# Design review: a nanobody against Rosistilla ribonuclease HI

Target, ribonuclease HI from Rosistilla (possibly one domain of the protein): MVAALPEYLLVCETRLDEEDRHHWRFSLETILGQSVVEASDHEPCDLNRLALLAVVRGLEALDGPSCVTMMCSNRYVIHGLRNGLSAWRETRFSWDHFGRMVTIPNADLWRRIDRALDIHQVSTCWLSAAFLSQGRNAARMPESRPAPLDRIRKWLAGQAVADTPTFAVA

Starting binder, a 118-residue nanobody: QVQLVESGGGLVQPGGSLRLSCAASGFNLDDYIMNWYRQVPGQGLEWVTSIIFVRLTFYADSVKGRFTVSRDNPKSTVSLQMNSLKPEDTGVYYCMALSSENPNDRHWGQGTQVTVSS

This is the structural model for those sequences.
């Protein structure tokens, strides 16, 4: 009998604190909504690198091989995971620039992600900030906020109030 | 030519079961969050359940433990198994496909009637 891998939701986001410093943040939960671990910290780097840090740290926080649904609103991260990584593996995280092989941006973090993908089964889901942050200024919200599954559930539930489908006459 | 068609509704006694189906055409189901909403008589539209990818599911408190949502992406279908049905579950059930990339990109089905009555 083959044991099923544990399943997790990994939500990765970036935000500004009250001092306009950039933070990465991840929240790791079971798919039933139980919080496992969350962490955040600030780093003086661009938002794409910051979003990658959230992914790297979230995946590395897992204790063993797992099935992970990773959600974020950063398109550079999603594009890299869906489209870029396979090509970068073949070129050892480098590309041809005027006849010279130059490392890709954030190669250090992409290599860490690649190693994590050898261990975990990761599916990516790009969700707009509306799904993850519940507001226009969510990047500036205090660090304390509801668990990611609760935020997503509340957002989905709220869509019924704003949408009324056109009914066919019976 | 995006289309969602619900089926499987009907009249059932309290405590009974129904299985709703939502057939999608004209788009790639893999990239959508699939949702069920219901229109309760005399009330607004109420969220029932959502499924992201194959196994990440969410349920309204009123249906937890009684309803199970699933999807079969190769067959472009989403199913809602409804058990232990109550009169309060009566309504028109709508399938809704919501793009994971753009929440304004959404498509509704026409609805299927579920009536739970003695």
């Amino acid at each position: 009998m083959v044991a099923a891998l544990p399943e997790y939701l990994l939500v990765c986001e970036t935000r500004l604190d009250e001092e306009d410093r950039h933070h990465w943040r991840f929240s790791l939960e079971t798919i039933l909504g139980q919080s496992v671990v969350e962490a955040s910290d600030h780093e003086p780097c661009d938002l794409n690198r910051l979003a990658l840090l959230a992914v790297v740290r979230g995946l590395e926080a897992l204790d063993g091989p797992s099935c992970v649904t990773m959600m974020c609103s950063n398109r550079y991260v999603i594009h890299g995971l869906r489209n870029g990584l396979s090509a970068w593996r073949e070129t050892r995280f480098s590309w041809d620039h005027f006849g010279r092989m130059v490392t890709i941006p954030n190669a250090d973090l992409w290599r860490r992600i690649d190693r994590a993908l050898d261990i975990h089964q990761v599916s990516t889901c790009w969700l707009s900030a509306a799904f993850l942050s519940q507001g226009r200024n969510a990047a500036r919200m205090p660090e304390s906020r509801p668990a990611p599954l609760d935020r997503i559930r509340k957002w989905l539930a709220g869509q019924a109030v704003a949408d009324t489908p056109t009914f066919a006459v019976a | 030519q995006v289309q969602l068609v619900e089926s499987g509704g009907g009249l059932v006694q309290p405590g009974g079961s129904l299985r709703l189906s939502c057939a999608a055409s004209g788009f790639n189901l893999d990239d959508y969050i699939m949702n069920w909403y219901r229109q309760v008589p005399g009330q607004g539209l109420e969220w029932v359940t959502s499924i992201i990818f194959v196994r990440l599911t969410f349920y309204a408190d009123s249906v937890k433990g009684r309803f199970t949502v699933s999807r079969d992406n190769p067959k472009s279908t989403v199913s809602l198994q409804m058990n232990s049905l109550k009169p309060e579950d009566t309504g028109v059930y709508y399938c809704m496909a919501l793009s994971s990339e753009n929440p304004n990109d959404r498509h509704w089905g026409q609805g299927t009637q579920v009536t739970v009555s003695s």

All structures and effects on binding were computed, and none was measured. Residues are numbered sequentially along each chain, without an antibody numbering scheme.

## The site

The modelled site centred on a helical stretch of the target bearing Leu149, Ile152, Arg153, Trp155 and Leu156, together with nearby Phe131. Target Leu9, Ile31, Thr69 and Met71 faced the binder's CDR2, while the segment from Cys125 to Ser128 ran beside CDR3. The binder's framework also took part, with Tyr37, Leu45, Trp47 and Trp108 lying against the helix and the loop after it.

Each variant was compared with the parent sequence, meaning the best design up to that point.

## CDR3 and the CDR2 flank

The first variant combined L98P and S100N in CDR3, and its predicted affinity fell sharply. Binder Leu98 had rested on target Phe131 and Trp155, whereas Ser100 only grazed the surface. The variant had no reliable bound structure. Proline may have removed hydrophobic contact and distorted the loop, although its effect could not be separated from that of the asparagine.

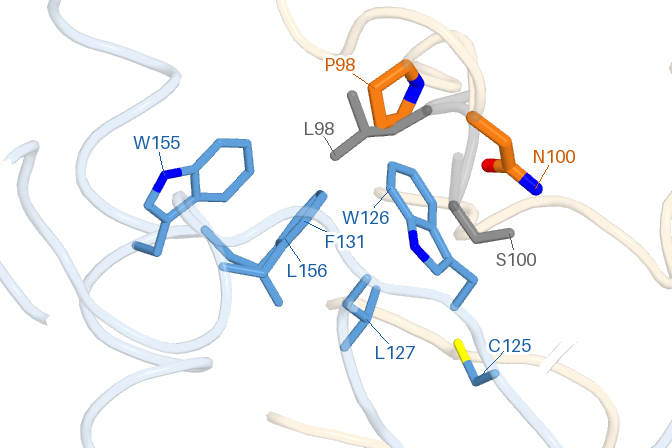
L98P and S100N overlaid on the parent's pose near target Trp126, Phe131 and Trp155, with old side chains gray, new ones orange and target residues blue. In every panel, a dashed line is a polar contact in that particular model; the text counts only contacts that most of the models share.

Following L56I in CDR2, predicted binding was essentially unaltered. Leucine had touched target Ile31, and isoleucine reached Leu9 and Met71 instead. Binder Pro103 gained contact with target Ala130, while binder Arg55 lost its packing against target Glu7. This looked like an even exchange, and the starting design remained the parent sequence.

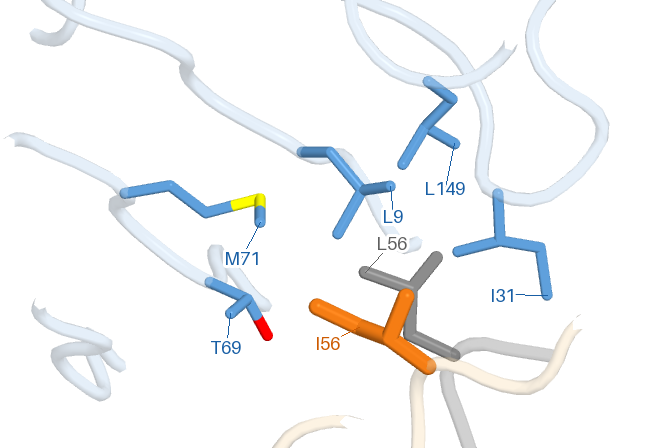
L56I among target Leu9, Ile31, Thr69, Met71 and Leu149.

With E101S and R106S in CDR3, the modelled interaction was reinforced, and both were carried forward. Binder Ser101 still lay against target Trp126 but gave up the glutamate's salt bridges to target Arg75 and Arg82. Binder Ser106 made no lasting contact, where arginine had hydrogen-bonded to target Gln159 and paired with Asp163. These losses did not explain the gain. Exposed salt bridges can contribute little once the cost of shedding water is paid, but one replacement may also have masked harm from the other.

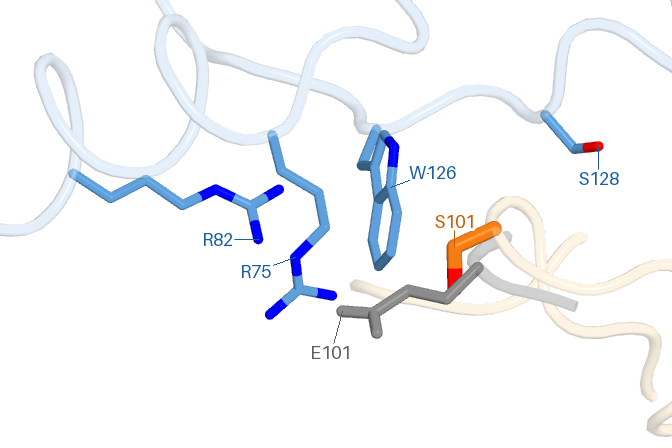
E101S beside target Arg75, Arg82, Trp126 and Ser128.

## CDR2 between the strands and the helix

L56V was tried alone, and predicted affinity worsened greatly. In this parent sequence, binder Leu56 touched target Met71 and Leu149, and the shorter valine moved to Leu9 and Thr69. Binder Phe53 and Phe58 lost their packing on target Ser123 and Arg153, respectively, and binder Ser100 lost a hydrogen bond to the backbone of target Trp126. Together with new contacts at target Ala130 and Thr164, this suggested that the whole binder had shifted unfavorably.

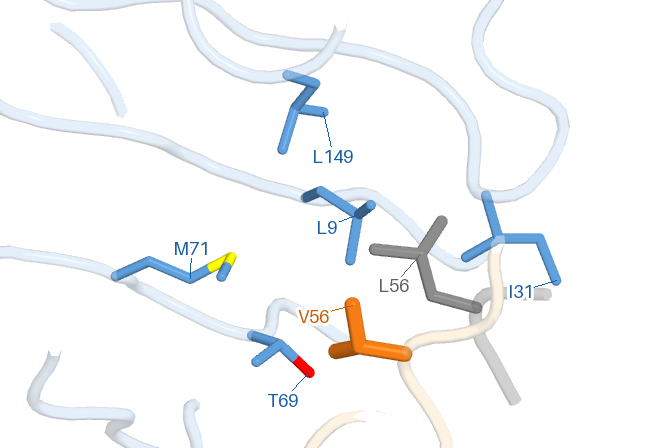
L56V with target Leu9, Thr69, Met71 and Leu149.

Following L56I and F58R, computed binding was greatly reduced, and no dependable pose emerged. Binder Phe58 had covered target Leu149, Ile152, Arg153 and Leu156. Arginine would bring a positive charge onto this mostly nonpolar patch, next to another arginine. That made F58R the likelier cause, although L56I had been neutral only in an earlier background.

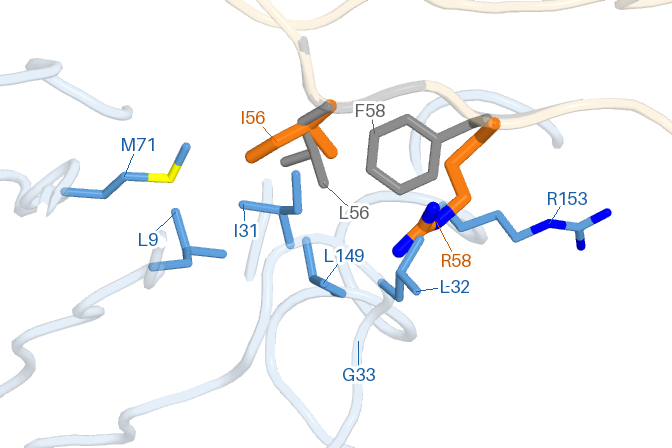
F58R and L56I overlaid on the parent's pose near target Leu9, Ile31, Leu149 and Arg153.

## Around target Phe131 and Trp126

With I33V in CDR1 and L98F and S101G in CDR3, the predicted interaction was severely undermined. Binder Ile33 and Leu98 had both touched target Phe131, also reaching Leu156 and Trp155, respectively, while binder Ser101 lay on target Trp126. The variant could not be placed with confidence. Shrinking one hydrophobic side chain, enlarging another and loosening the loop with glycine could each have spoiled the fit.

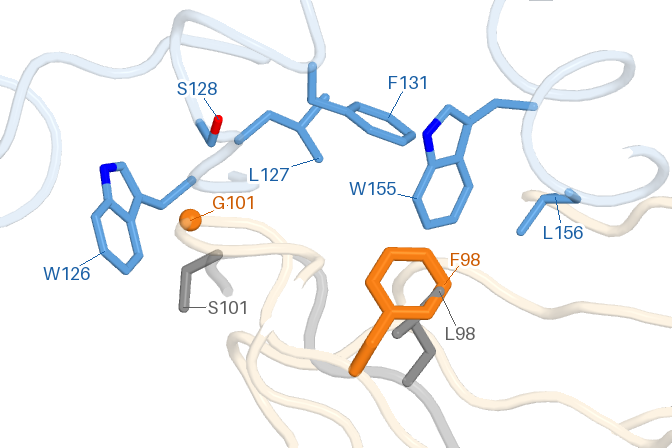
L98F and S101G near target Trp126, Phe131 and Trp155.

The next variant paired F53W in CDR2 with S101Y in CDR3, and predicted affinity worsened. The larger rings kept the same target partners, Ser123 and Trp126, and the only addition was binder Ser100 against target Leu127. The extra bulk apparently found nothing new to cover, though the contacts showed no clear reason for the decline.

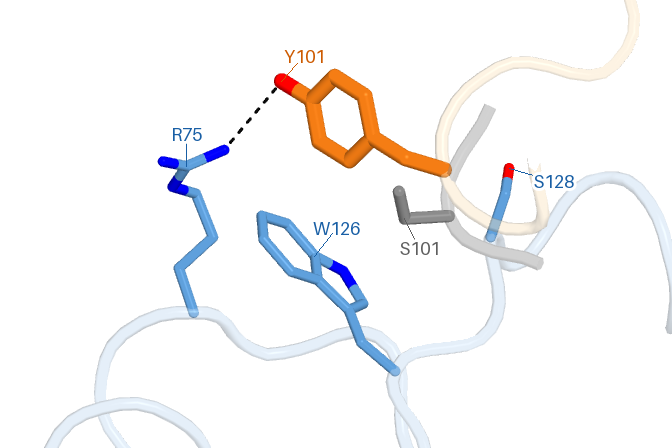
S101Y beside target Arg75, Trp126 and Ser128.

Following L98I, predicted binding was enhanced, and this variant became the parent sequence. Binder Ile98 lay against target Phe131 and Trp155 as leucine had, and binder Leu56 gained contact with target Leu9. Isoleucine keeps the size and hydrophobicity of leucine but branches nearer the backbone, so it may have fitted the rings better or steadied the base of CDR3.

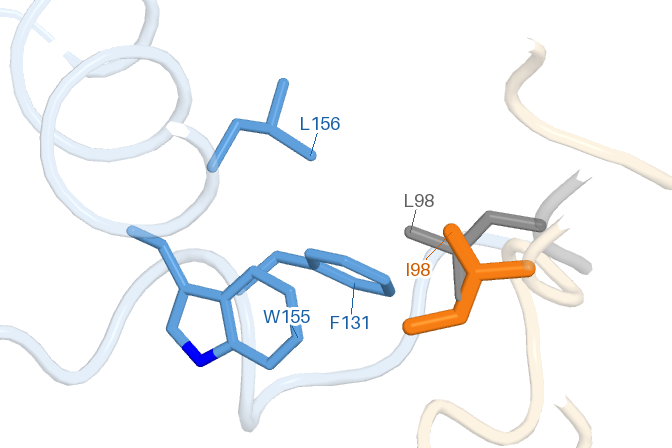
L98I against target Phe131, Trp155 and Leu156.

## The helix face and its borders

With S50T and F58L in CDR2, the modelled interaction was badly undermined, leaving no trustworthy pose. Binder Ser50 had only brushed target Leu156, while binder Phe58 spanned the helix face from Leu149 to Leu156. This second failure involving Phe58 suggested that its broad ring mattered beyond simple hydrophobicity, although threonine at position 50 could also have crowded the interface.

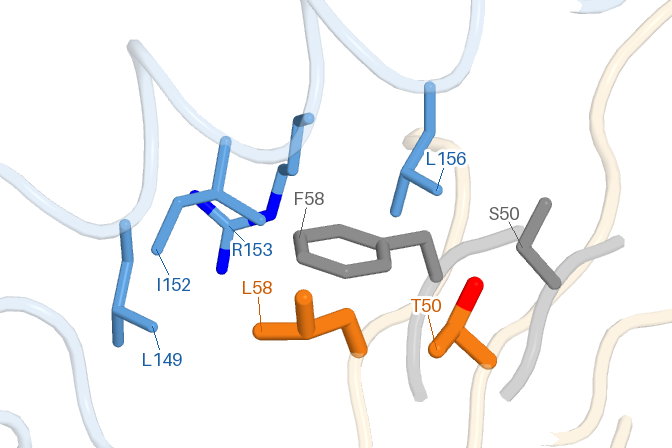
F58L and S50T facing target Leu149, Ile152, Arg153 and Leu156.

Y59Q in CDR2 was tried with S100R and P103V in CDR3, and predicted affinity declined. Binder Gln59 kept the hydrogen bond to target Arg153, which used the binder's backbone. Binder Arg100 preserved the bonds to target Trp126 and Ser128 and added packing on Leu127, but brought its charge near target Arg82. Binder Val103 added target Ala130 to the proline's contacts, while binder Ile33 lost target Leu156. Charge repulsion or the loss of proline's rigidity may have outweighed the added packing.

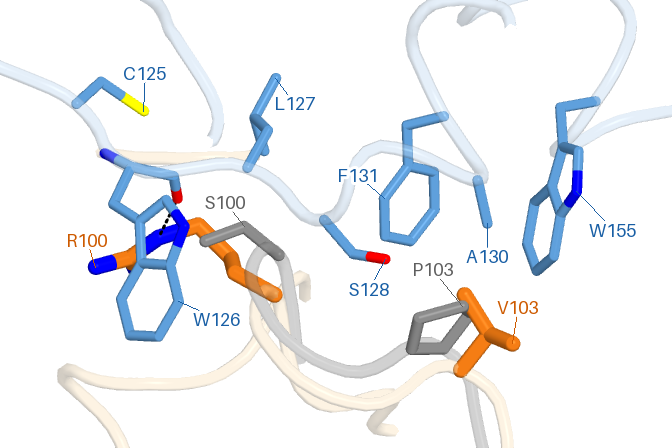
S100R and P103V near target Trp126, Leu127, Ser128, Ala130 and Phe131.

Following I52D in CDR2 with S99D and S106P in CDR3, computed binding dropped steeply, and no reliable complex was obtained. Binder Ile52 and Ser99 had made only glancing contact with target Ile152 and Phe131, respectively, and binder Ser106 had no stable partner. Even lightly engaged positions can be sensitive: the aspartates would put charges beside nonpolar surfaces, and proline would restrict the CDR3 backbone.

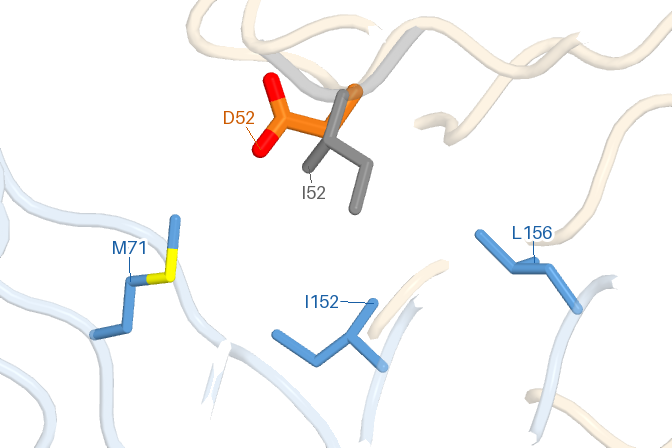
I52D overlaid on the parent's pose near target Met71, Ile152 and Leu156.

## CDR1 and its neighboring loops

With I33F in CDR1 and F53L in CDR2, the predicted interaction was reinforced, and both entered the parent sequence. Binder Phe33 kept target Phe131 and Leu156 and extended to Leu127, while binder Leu53 retained target Thr69. Binder Leu56 gained target Ile31. In exchange, binder Phe58 left target Ile152, and binder Tyr59 and Asp61 lost their polar links to target Arg153. Better filling of the hydrophobic centre by Phe33 was a plausible explanation, but neither replacement was tested alone.

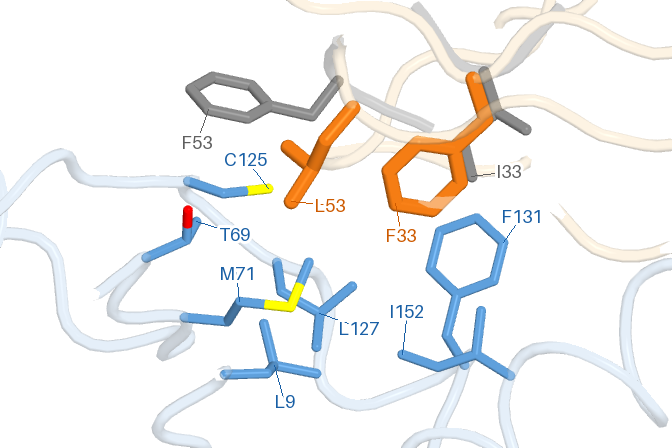
I33F and F53L with target Thr69, Cys125, Leu127, Phe131 and Ile152.

The next variant carried F33L, S100R and S101L, and predicted affinity worsened greatly. Binder Leu33 held only target Phe131, losing Leu127 and Leu156. Binder Arg100 again approached target Arg82, and binder Leu101 touched target Trp126 without the backbone hydrogen bond that serine had made. Any of these could have contributed, and new packing by binder Trp47, Leu56 and Phe58 evidently did not compensate.

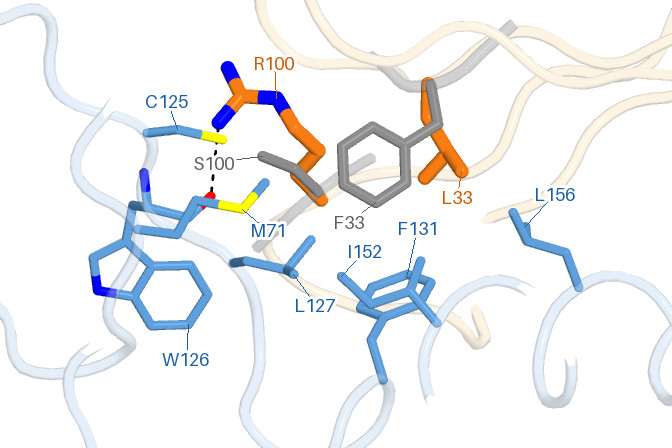
S100R and F33L near target Cys125, Trp126, Leu127, Phe131 and Leu156.

Following F33Y, S50I and L53Q, modelled binding was greatly reduced, and the binder's placement became uncertain. Tyrosine would add a hydroxyl among target Leu127, Phe131 and Leu156. Isoleucine would add bulk beside target Leu156, and glutamine would put a polar group where leucine had met target Thr69. Both buried polarity and crowding were possible causes.

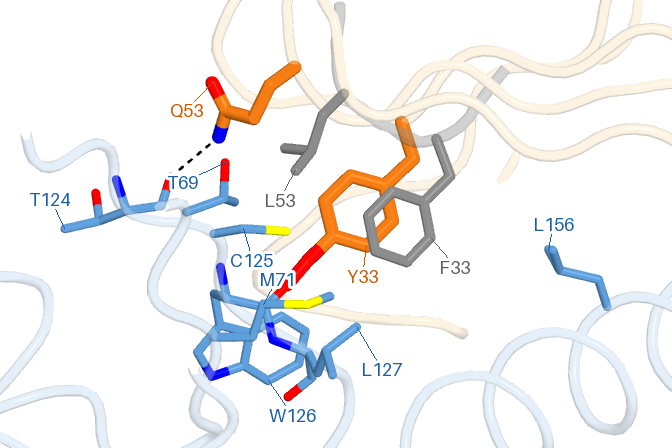
F33Y and L53Q near target Thr69, Met71, Leu127 and Leu156.

## The CDR2 patch and target Asp163

With L56V in CDR2 and S99N and S106R in CDR3, the predicted interaction was strengthened, and all three were kept. Restored binder Arg106 again hydrogen-bonded to target Gln159 and formed a salt bridge with Asp163. Binder Asn99, like serine, only skimmed target Phe131. Binder Val56 retained leucine's contacts with target Leu9, Ile31 and Leu149, while binder Arg55 gained target Ile31 and binder Phe58 regained target Ile152.

L56V alone had been strongly unfavorable earlier, when it lost target Leu149. The intervening replacements may have seated CDR2 so that valine sufficed, or the accompanying ones may have offset its cost.

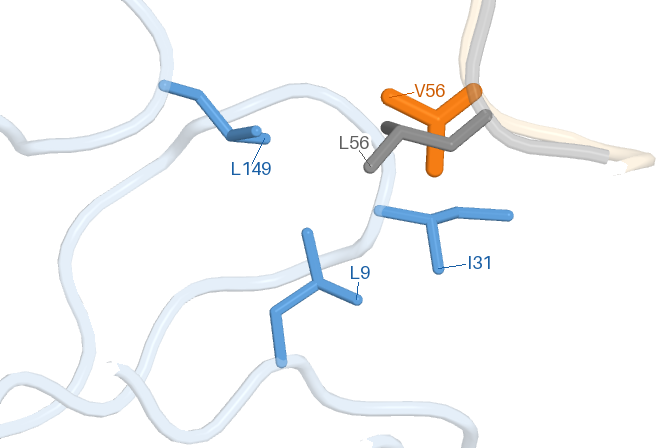
L56V against target Leu9, Ile31 and Leu149.

I52Y in CDR2 was tried alone, and predicted affinity worsened. Binder Ile52 had rested on target Ile152, whereas tyrosine reached Met71 and Cys125. Binder Phe33 and Trp47 gained contacts on the helix, but binder Leu53 lost target Thr69, and binder Val56 lost target Ile31 and Leu149. The larger ring appeared to displace its CDR2 neighbors, and it was not kept.

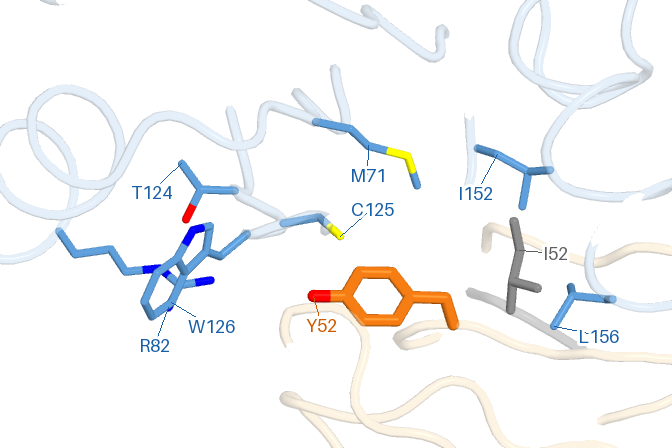
I52Y among target Met71, Cys125, Ile152 and Leu156.

## The whole interface

The best design carried I33F, F53L, L56V, L98I, S99N and E101S, with position 106 back at its original arginine. Its interface was confidently modelled, and its predicted binding was far better than that of the starting nanobody.

Final sequence: QVQLVESGGGLVQPGGSLRLSCAASGFNLDDYFMNWYRQVPGQGLEWVTSIILVRVTFYADSVKGRFTVSRDNPKSTVSLQMNSLKPEDTGVYYCMAINSSNPNDRHWGQGTQVTVSS

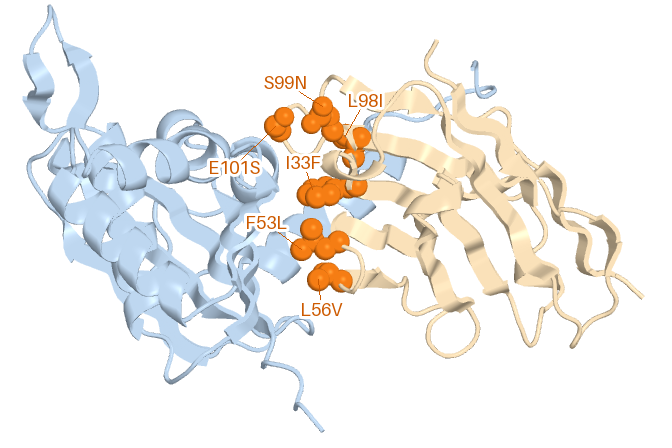
The final complex, with the target pale blue, the binder pale orange and side chains that differ from the start shown as orange spheres.

The predictions favored a closely fitted hydrophobic centre. This meant binder Phe33 against target Cys125, Leu127 and Phe131, binder Ile98 against target Phe131 and Trp155, and binder Phe58 across the helix face. Of the retained replacements, only L98I showed a benefit on its own. In CDR2, aliphatic side chains at positions 52, 53 and 56 suited the surface formed by target Ile152, Thr69, Leu9, Ile31 and Leu149, although valine at 56 depended on its sequence context.

At the edges, the predictions favored serines at binder positions 100 and 101, hydrogen-bonded to the target backbone at Trp126 and Ser128, with binder Pro103 on target Phe131 and Trp155. Binder Arg106 complemented target Gln159 and Asp163, though variants improved both when it was removed and when it was restored. Framework Tyr37, Leu45, Trp47 and Trp108 completed the binder's contact surface and were never varied.

The predictions disfavored variants that placed charged or polar groups on the hydrophobic patches, replaced binder Phe58, or set an arginine at binder position 100 near target Arg82. They also disfavored those with proline or phenylalanine at binder position 98, tyrosine at 52, or larger side chains at 50 and 101. Most of these replacements came in combinations, so their individual costs remained inferences.